Side-chain replacements in a minibinder against a Rhodobacterales exonuclease

The target was an exonuclease from Rhodobacterales, with the sequence: MPDGDFQFIALDVETACGDSASICQIGIACVGHDDTIHMWSVYVDPQMAFAPFNTQLHGIGADTVRGAPTFAQIWPAMVPLLSRHPMVQHSRFDEKAINAACRAHQLPRPRLT

The starting minibinder had the sequence: RIRPVAHYEIRDGRLRVGDRDVDVRELYADDRRRRIAARRVGDRVVVVRRLGPDRYSVTIFEL

Backbone model:
Amino acid sequence: MPDGDFQFIALDVETACGDSASICQIGIACVGHDDTIHMWSVYVDPQMAFAPFNTQLHGIGADTVRGAPTFAQIWPAMVPLLSRHPMVQHSRFDEKAINAACRAHQLPRPRLT
Amino acid sequence: RIRPVAHYEIRDGRLRVGDRDVDVRELYADDRRRRIAARRVGDRVVVVRRLGPDRYSVTIFEL
């Protein structure tokens, strides 16, 4: 996972099914103040079944996330990075999914700028 | 606050950013399953999301 001072961070998530809490991948692009850009992503075990429609759309299935961390295992480590930098382009879909996953895992709702 | 100056949904990955041609598929050459990618193009940053095998959502920010 990237560390450092960034100009902004862009975030995107993917879900395994129609449940907003079913995050199965988190990705970030960290844009430095110079020409540097750090890209990082992680598969997430959603702890639920993948809908065929979702897998057909993004290519992620149960085999892909086998052995991956759960949201509760990875999200707390990401929060310090995300909360210290301006966030761009995270959509209402991403926000809804993150809030739902936080609620499902009894994690605090993040304050992202 | 940084704001987008353009947004596209494209196929095959090619688009023009300012006076440069960009092929966003190149950002996935080392990791085809990357959720999100970004590249600096002049005074702009191109942020890319892969929507499917040959479909991309591209947002351009001006720094």
């Amino acid at each position: 996972m990237p560390d450092g001072d960034f100009q902004f961070i862009a975030l995107d998530v993917e879900t395994a099914c129609g449940d907003s809490a079913s995050i199965c991948q988190i990705g970030i692009a960290c844009v430095g103040h110079d020409d540097t850009i750090h890209m990082w992503s992680v598969y997430v075990d959603p702890q639920m079944a993948f809908a065929p429609f979702n897998t057909q759309l993004h290519g992620i299935g149960a085999d892909t996330v086998r052995g991956a961390p759960t949201f509760a295992q990875i999200w707390p480590a990401m929060v310090p990075l995300l909360s210290r930098h301006p966030m761009v382009q995270h959509s209402r879909f991403d926000e809804k999914a993150i809030n739902a996953a936080c609620r499902a895992h009894q994690l605090p709702r993040p304050r992202l700028t | 606050r940084i704001r987008p100056v353009a947004h596209y949904e494209i196929r095959d990955g090619r688009l023009r950013v300012g006076d440069r041609d960009v092929d966003v598929r190149e950002l996935y050459a080392d990791d085809r399953r990357r959720r999100i990618a970004a590249r600096r193009v002049g005074d702009r940053v191109v942020v890319v999301r892969r929507l499917g095998p040959d479909r991309y959502s591209v947002t351009i920010f001006e720094l």

All structures and binding effects described here were inferred by computation rather than measured.

The first trial replaced A with L at binder position 38, which our model suggested would greatly hinder recognition of the target. A38, in strand 4, had rested against target I37, whereas the leucine variant could not be placed reliably on the target. The site probably lacked room for a larger side chain. The starting design remained the baseline.

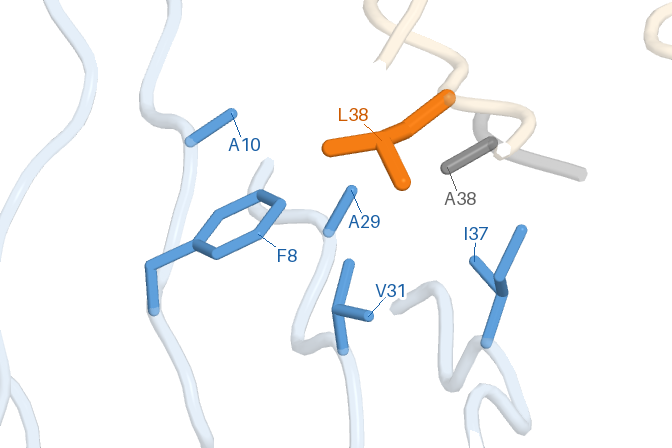
A to L at position 38, with the old side chain gray, the new one orange, and target F8, A10, A29, V31 and I37 blue. Each close-up shows one of several predicted models, with close polar atoms joined by dashes; the description keeps to bonds found in a majority of the models.

For D to W at position 31, weaker binding was computed. This loop residue only grazed the target, at S41 before and H58 afterwards, so the large ring apparently found nowhere to bury itself. Nearby, binder R33 exchanged its hydrogen bond to target T64 for a backbone hydrogen bond to target S41. The baseline was kept.

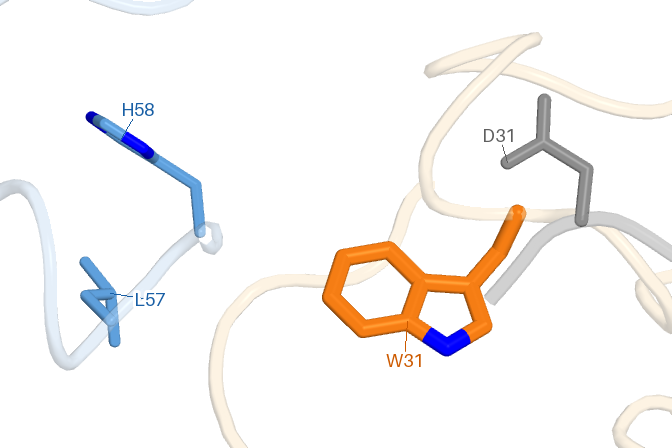
D to W at position 31 near target L57 and H58, with the old binder laid onto the new pose.

In silico, T to L at position 59 left affinity about the same. In strand 6, T59 had packed against target Q89 and hydrogen-bonded to it, while leucine merely brushed V88 and Q89. Binder R35 lost its salt bridge to target D12, but new packing of binder I36 on target A29 and binder L63 on target Q7 may have compensated. The replacement was not adopted.

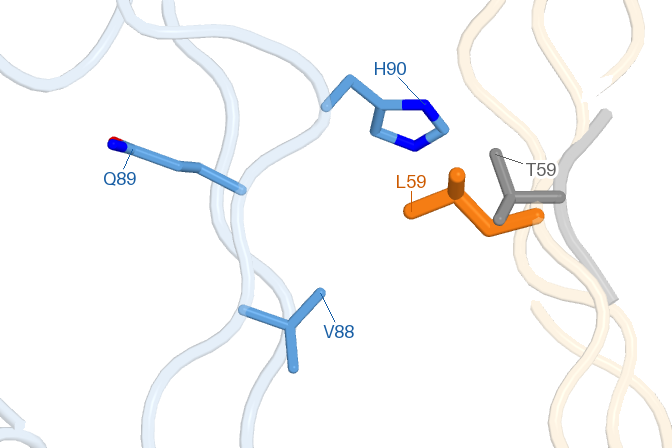
T to L at position 59, beside target V88, Q89 and H90.

Our model suggested that R to K at position 49, in strand 5, enhanced recognition. Lysine gave up arginine's hydrogen bond to the backbone of target L11, but kept the bond to the Q89 backbone and the salt bridge to D12, and added a salt bridge to target D94. Its compact charged group seemed well suited to engaging both aspartates. This design became the baseline.

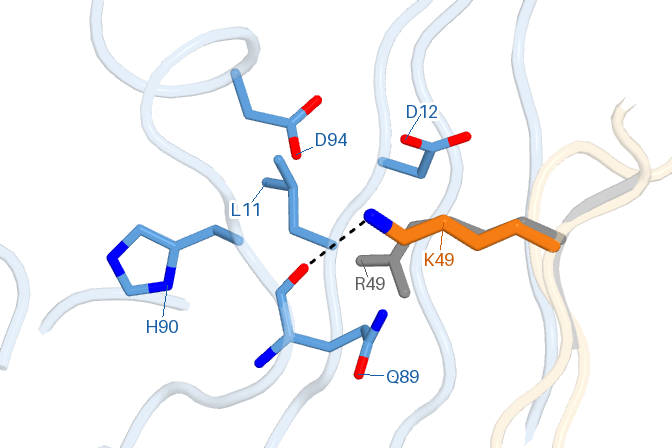
R to K at position 49, among target L11, D12, Q89, H90 and D94.

Much weaker binding was computed for P to R at position 4. The strand 1 proline had made no lasting target contact, whereas arginine hydrogen-bonded to the backbone of target Q89. Binder K49 gained contacts with target V13, E14 and H90, while binder R33 lost its backbone bond to target Q25 and binder R35 left target D12. On this baseline, which was retained, the rearrangement apparently cost more than it returned.

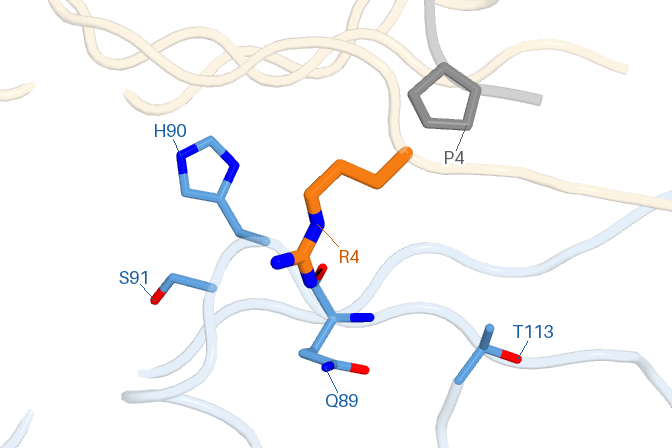
P to R at position 4, with target Q89, H90, S91 and T113.

The next trial repeated T to L at position 59, now alongside K49, and in silico affinity fell sharply. Leucine lay against target H90 instead of bonding to Q89, and binder R35 lost its packing on target D12, I26 and G27. The contrast with the earlier trial suggested that the threonine mattered more once position 49 held lysine. T59 stayed.

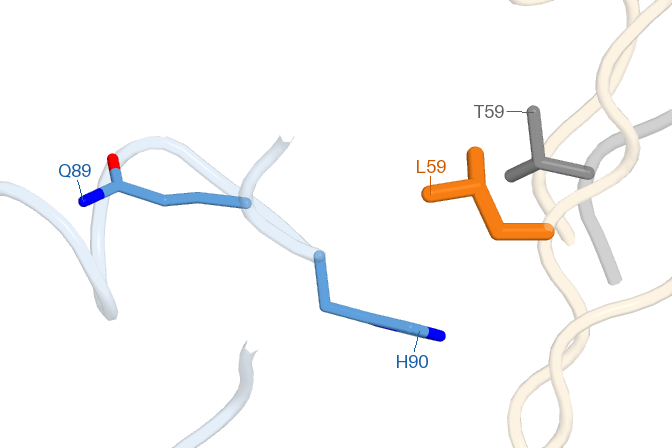
T to L at position 59, next to target Q89 and H90.

Our model suggested that I to M at position 36 strongly hindered recognition. In strand 4, isoleucine had covered target A10, L11, D12, G27 and I28. Methionine left G27 and reached A29 and M39, while binder R33 lost its backbone bond to target Q25 and its packing on Y43. The longer, flexible chain may have shifted how the binder sat, and the baseline kept its branched isoleucine.

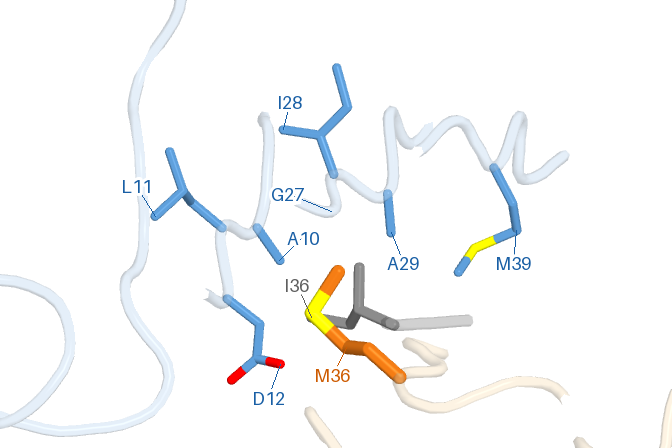
I to M at position 36, with target A10, L11, D12, G27, I28, A29 and M39.

For L to N at position 51, computed binding was far weaker, and the replacement was dropped. The strand 5 leucine had only skimmed target L57, and asparagine was similarly marginal near target E14, L57 and H58. These contacts explained little, although binder R35 also lost packing on target D12 and I26 and a backbone bond to S41.

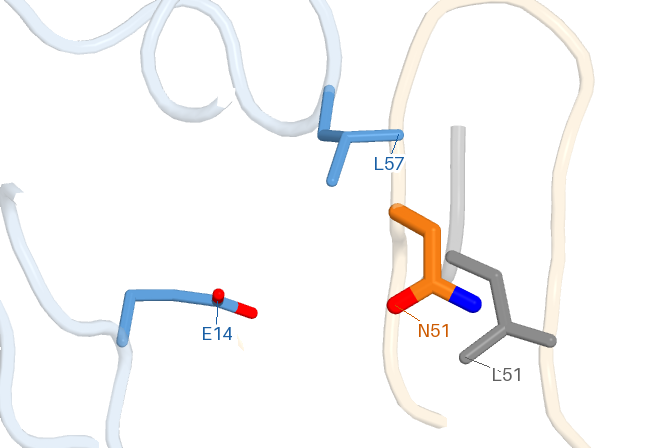
L to N at position 51, near target E14 and L57.

In silico, R to K at position 34 greatly lowered affinity. The loop arginine had lain against target M39, whereas lysine made only glancing contact with Q25, M39 and S41, and its binder neighbor R35 lost packing. Since the charge was unchanged, arginine's reach and flat end group were probably what counted. R34 was retained.

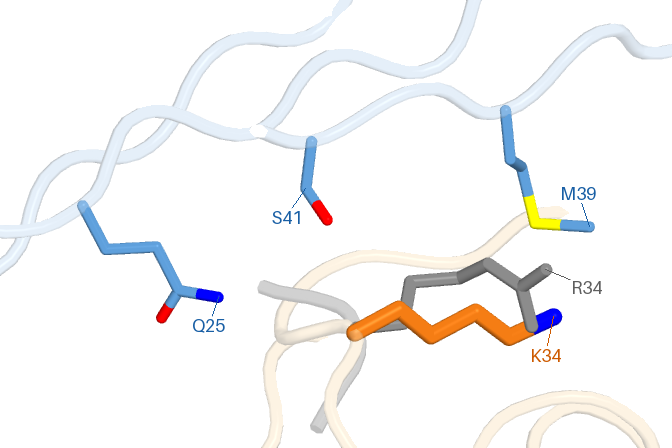
R to K at position 34, with target Q25, M39 and S41.

The following trial combined D to G at position 19 with T to L at position 59, which our model suggested severely hindered recognition. No dependable bound arrangement emerged. Loop residue D19 had no persistent target contact, while T59 had bonded to target Q89. Leucine alone had already been damaging on this baseline, so the glycine's effect remained unknown. Neither was kept.

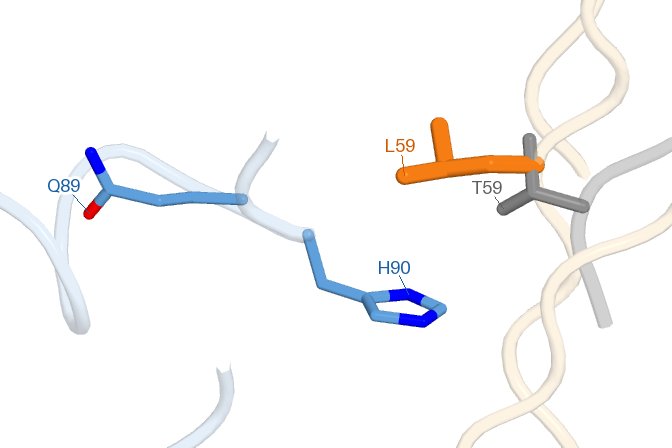
T to L at position 59, shown with target Q89 and H90.

Far weaker binding was computed for R to D at position 40. From strand 4, arginine had formed a salt bridge with target D35 and hydrogen bonds to the backbone of target G32 and D34. Aspartate still touched D35 but made none of these bonds, and presumably introduced repulsion beside this acidic loop. The baseline stood.

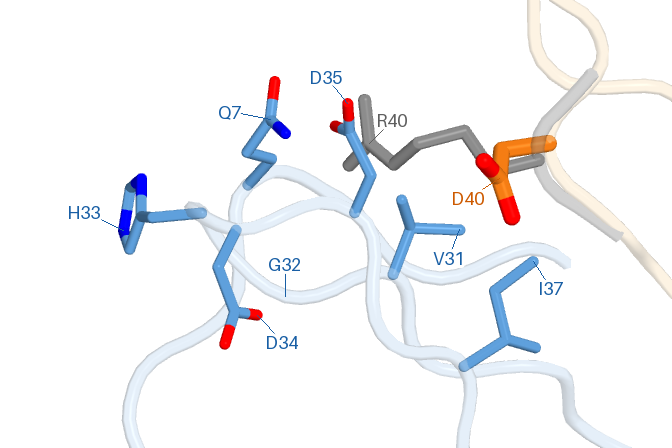
R to D at position 40, with target residues including G32, D34 and D35.

In silico, V to K at position 47 lowered affinity steeply. The strand 5 valine had fitted against target A10 and Q89. Lysine kept A10 and formed a salt bridge with target D12, but binder R35 lost its own bridge there amid wider shifts. A charge in this largely nonpolar spot probably competed for an aspartate that already had partners. Valine stayed.

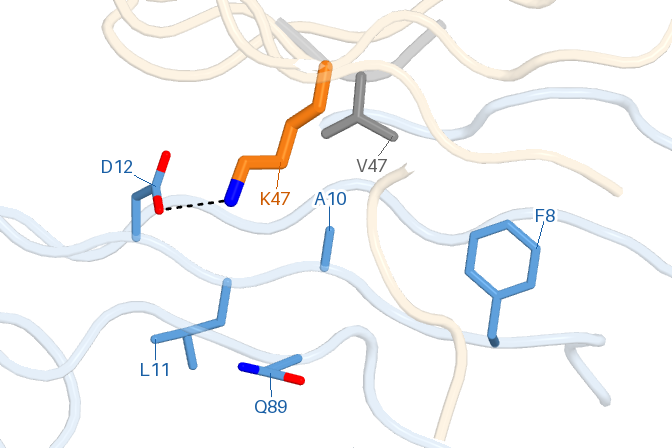
V to K at position 47, among target F8, A10, L11, D12 and Q89.

Our model suggested that R to L at position 40, together with V to L at position 47, greatly hindered recognition. The binder could not be positioned with confidence. Leucine could not reproduce the bonds of R40 to the target's acidic loop, and at position 47 it may have crowded target A10, but the effects could not be separated. Both were discarded.

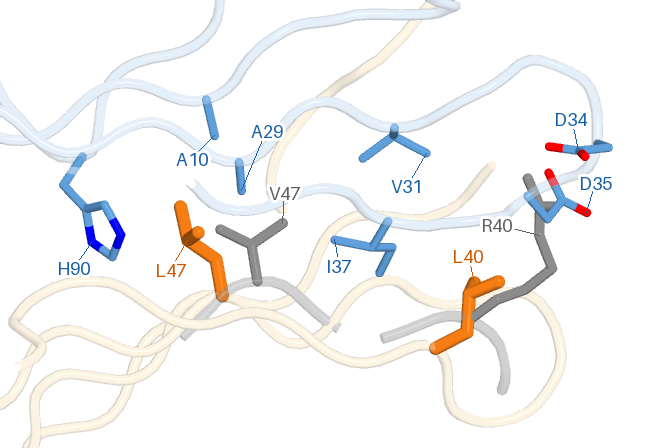
R to L at position 40 and V to L at position 47, with target residues including A10, D34 and D35.

For R to M at position 33, tighter binding was computed. This loop position kept its backbone hydrogen bond to target Q25, while its packing moved from target Y43 to G59. An uncharged, flexible side chain may have settled more easily on this surface, although the contacts gave no firm explanation. The design carrying M33 and K49 became the baseline.

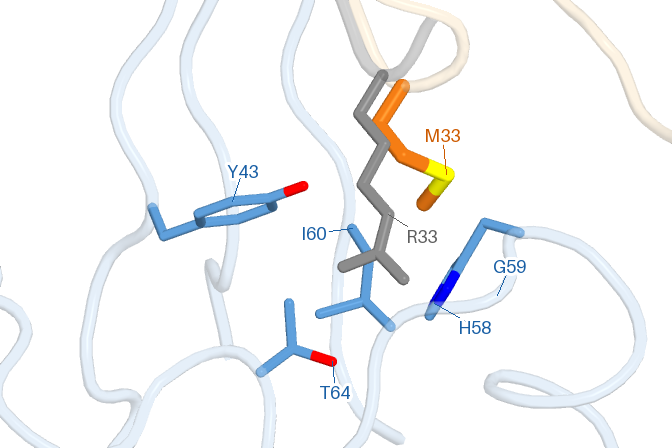
R to M at position 33, with target Y43, H58, G59, I60 and T64.

In silico, P to R at position 4 combined with Y to F at position 28 raised affinity. R4 only grazed target Q89, and position 28, in helix 1, made no sustained target contact with either ring. Binder M33 moved from target G59 onto S41 and Y43, while binder R35 left target D12 and gained H58. R4 had been unfavorable earlier, but without M33, and F28 was never tried alone, so neither replacement could take the credit. Both entered the baseline.

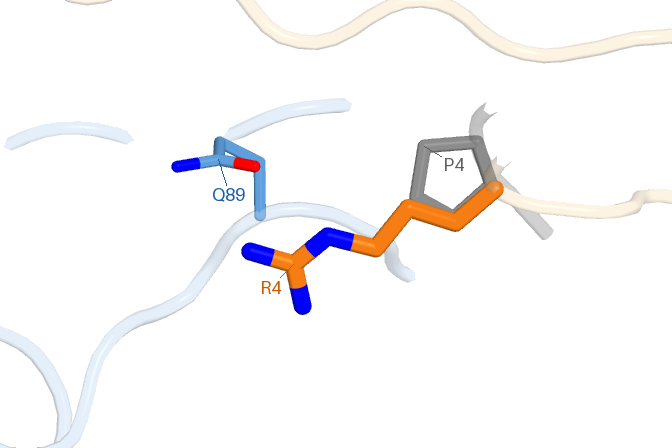
P to R at position 4, near target Q89.

Our model suggested that V to L at position 5, with R to D at position 44, strongly hindered recognition. These positions, in strands 1 and 5, had no stable target contact before or afterwards, so the interface did not explain the result. A disturbance of the binder's own sheet or charge balance was possible. Neither was adopted.

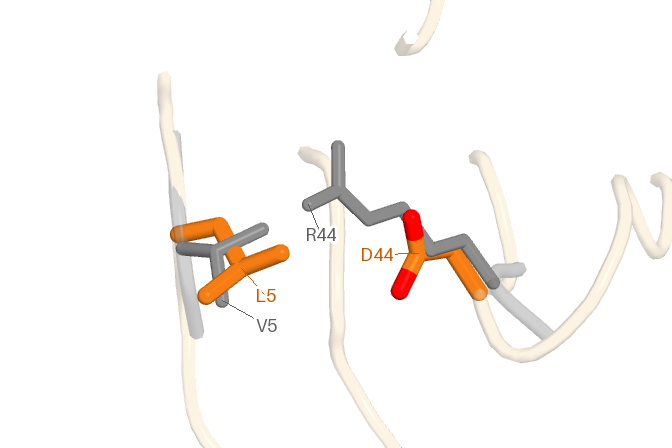
V to L at position 5 and R to D at position 44, with no target residue close enough to be drawn.

The best design overall carried R4, F28, M33 and K49, and was predicted to bind far better than the starting design, with a confidently modelled interface. Its sequence was: RIRRVAHYEIRDGRLRVGDRDVDVRELFADDRMRRIAARRVGDRVVVVKRLGPDRYSVTIFEL

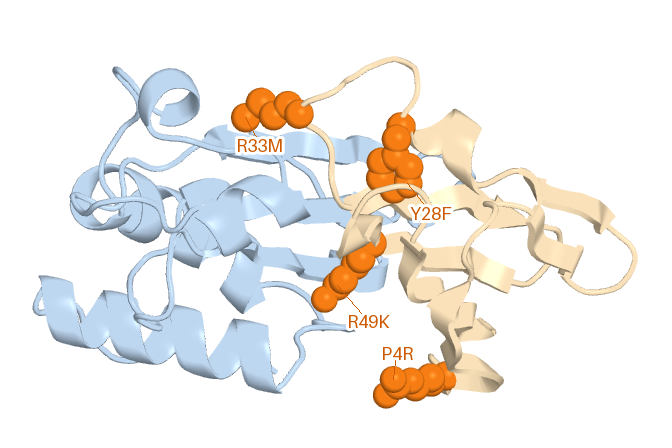
The final complex, with the target pale blue, the binder pale orange, and side chains that differ from the start as orange spheres.

Taken together, the predictions favored a closely fitted nonpolar center: branched I36 against target A10, L11 and G27, small A38 against target I37, and V47 against target F8 and A10. Binder I2, V45 and F61 extended this surface but were never varied. Around it, they favored K49 between target D12 and D94, R40 at target D35, R34 along target M39, and, alongside K49, the T59 hydroxyl at target Q89. Methionine was preferred to arginine at position 33, where the backbone bonded to target Q25. Binder R35 paired with target E14, while its bridge to D12 appeared dispensable, having vanished in better, unchanged and worse designs alike.

The predictions argued against extra bulk or charge in the center, an acidic residue facing target D35, and assuming that conservative replacements, or those with little target contact, were harmless. They favored side chains that complemented the target while preserving the central fit, each judged in the company of the other replacements.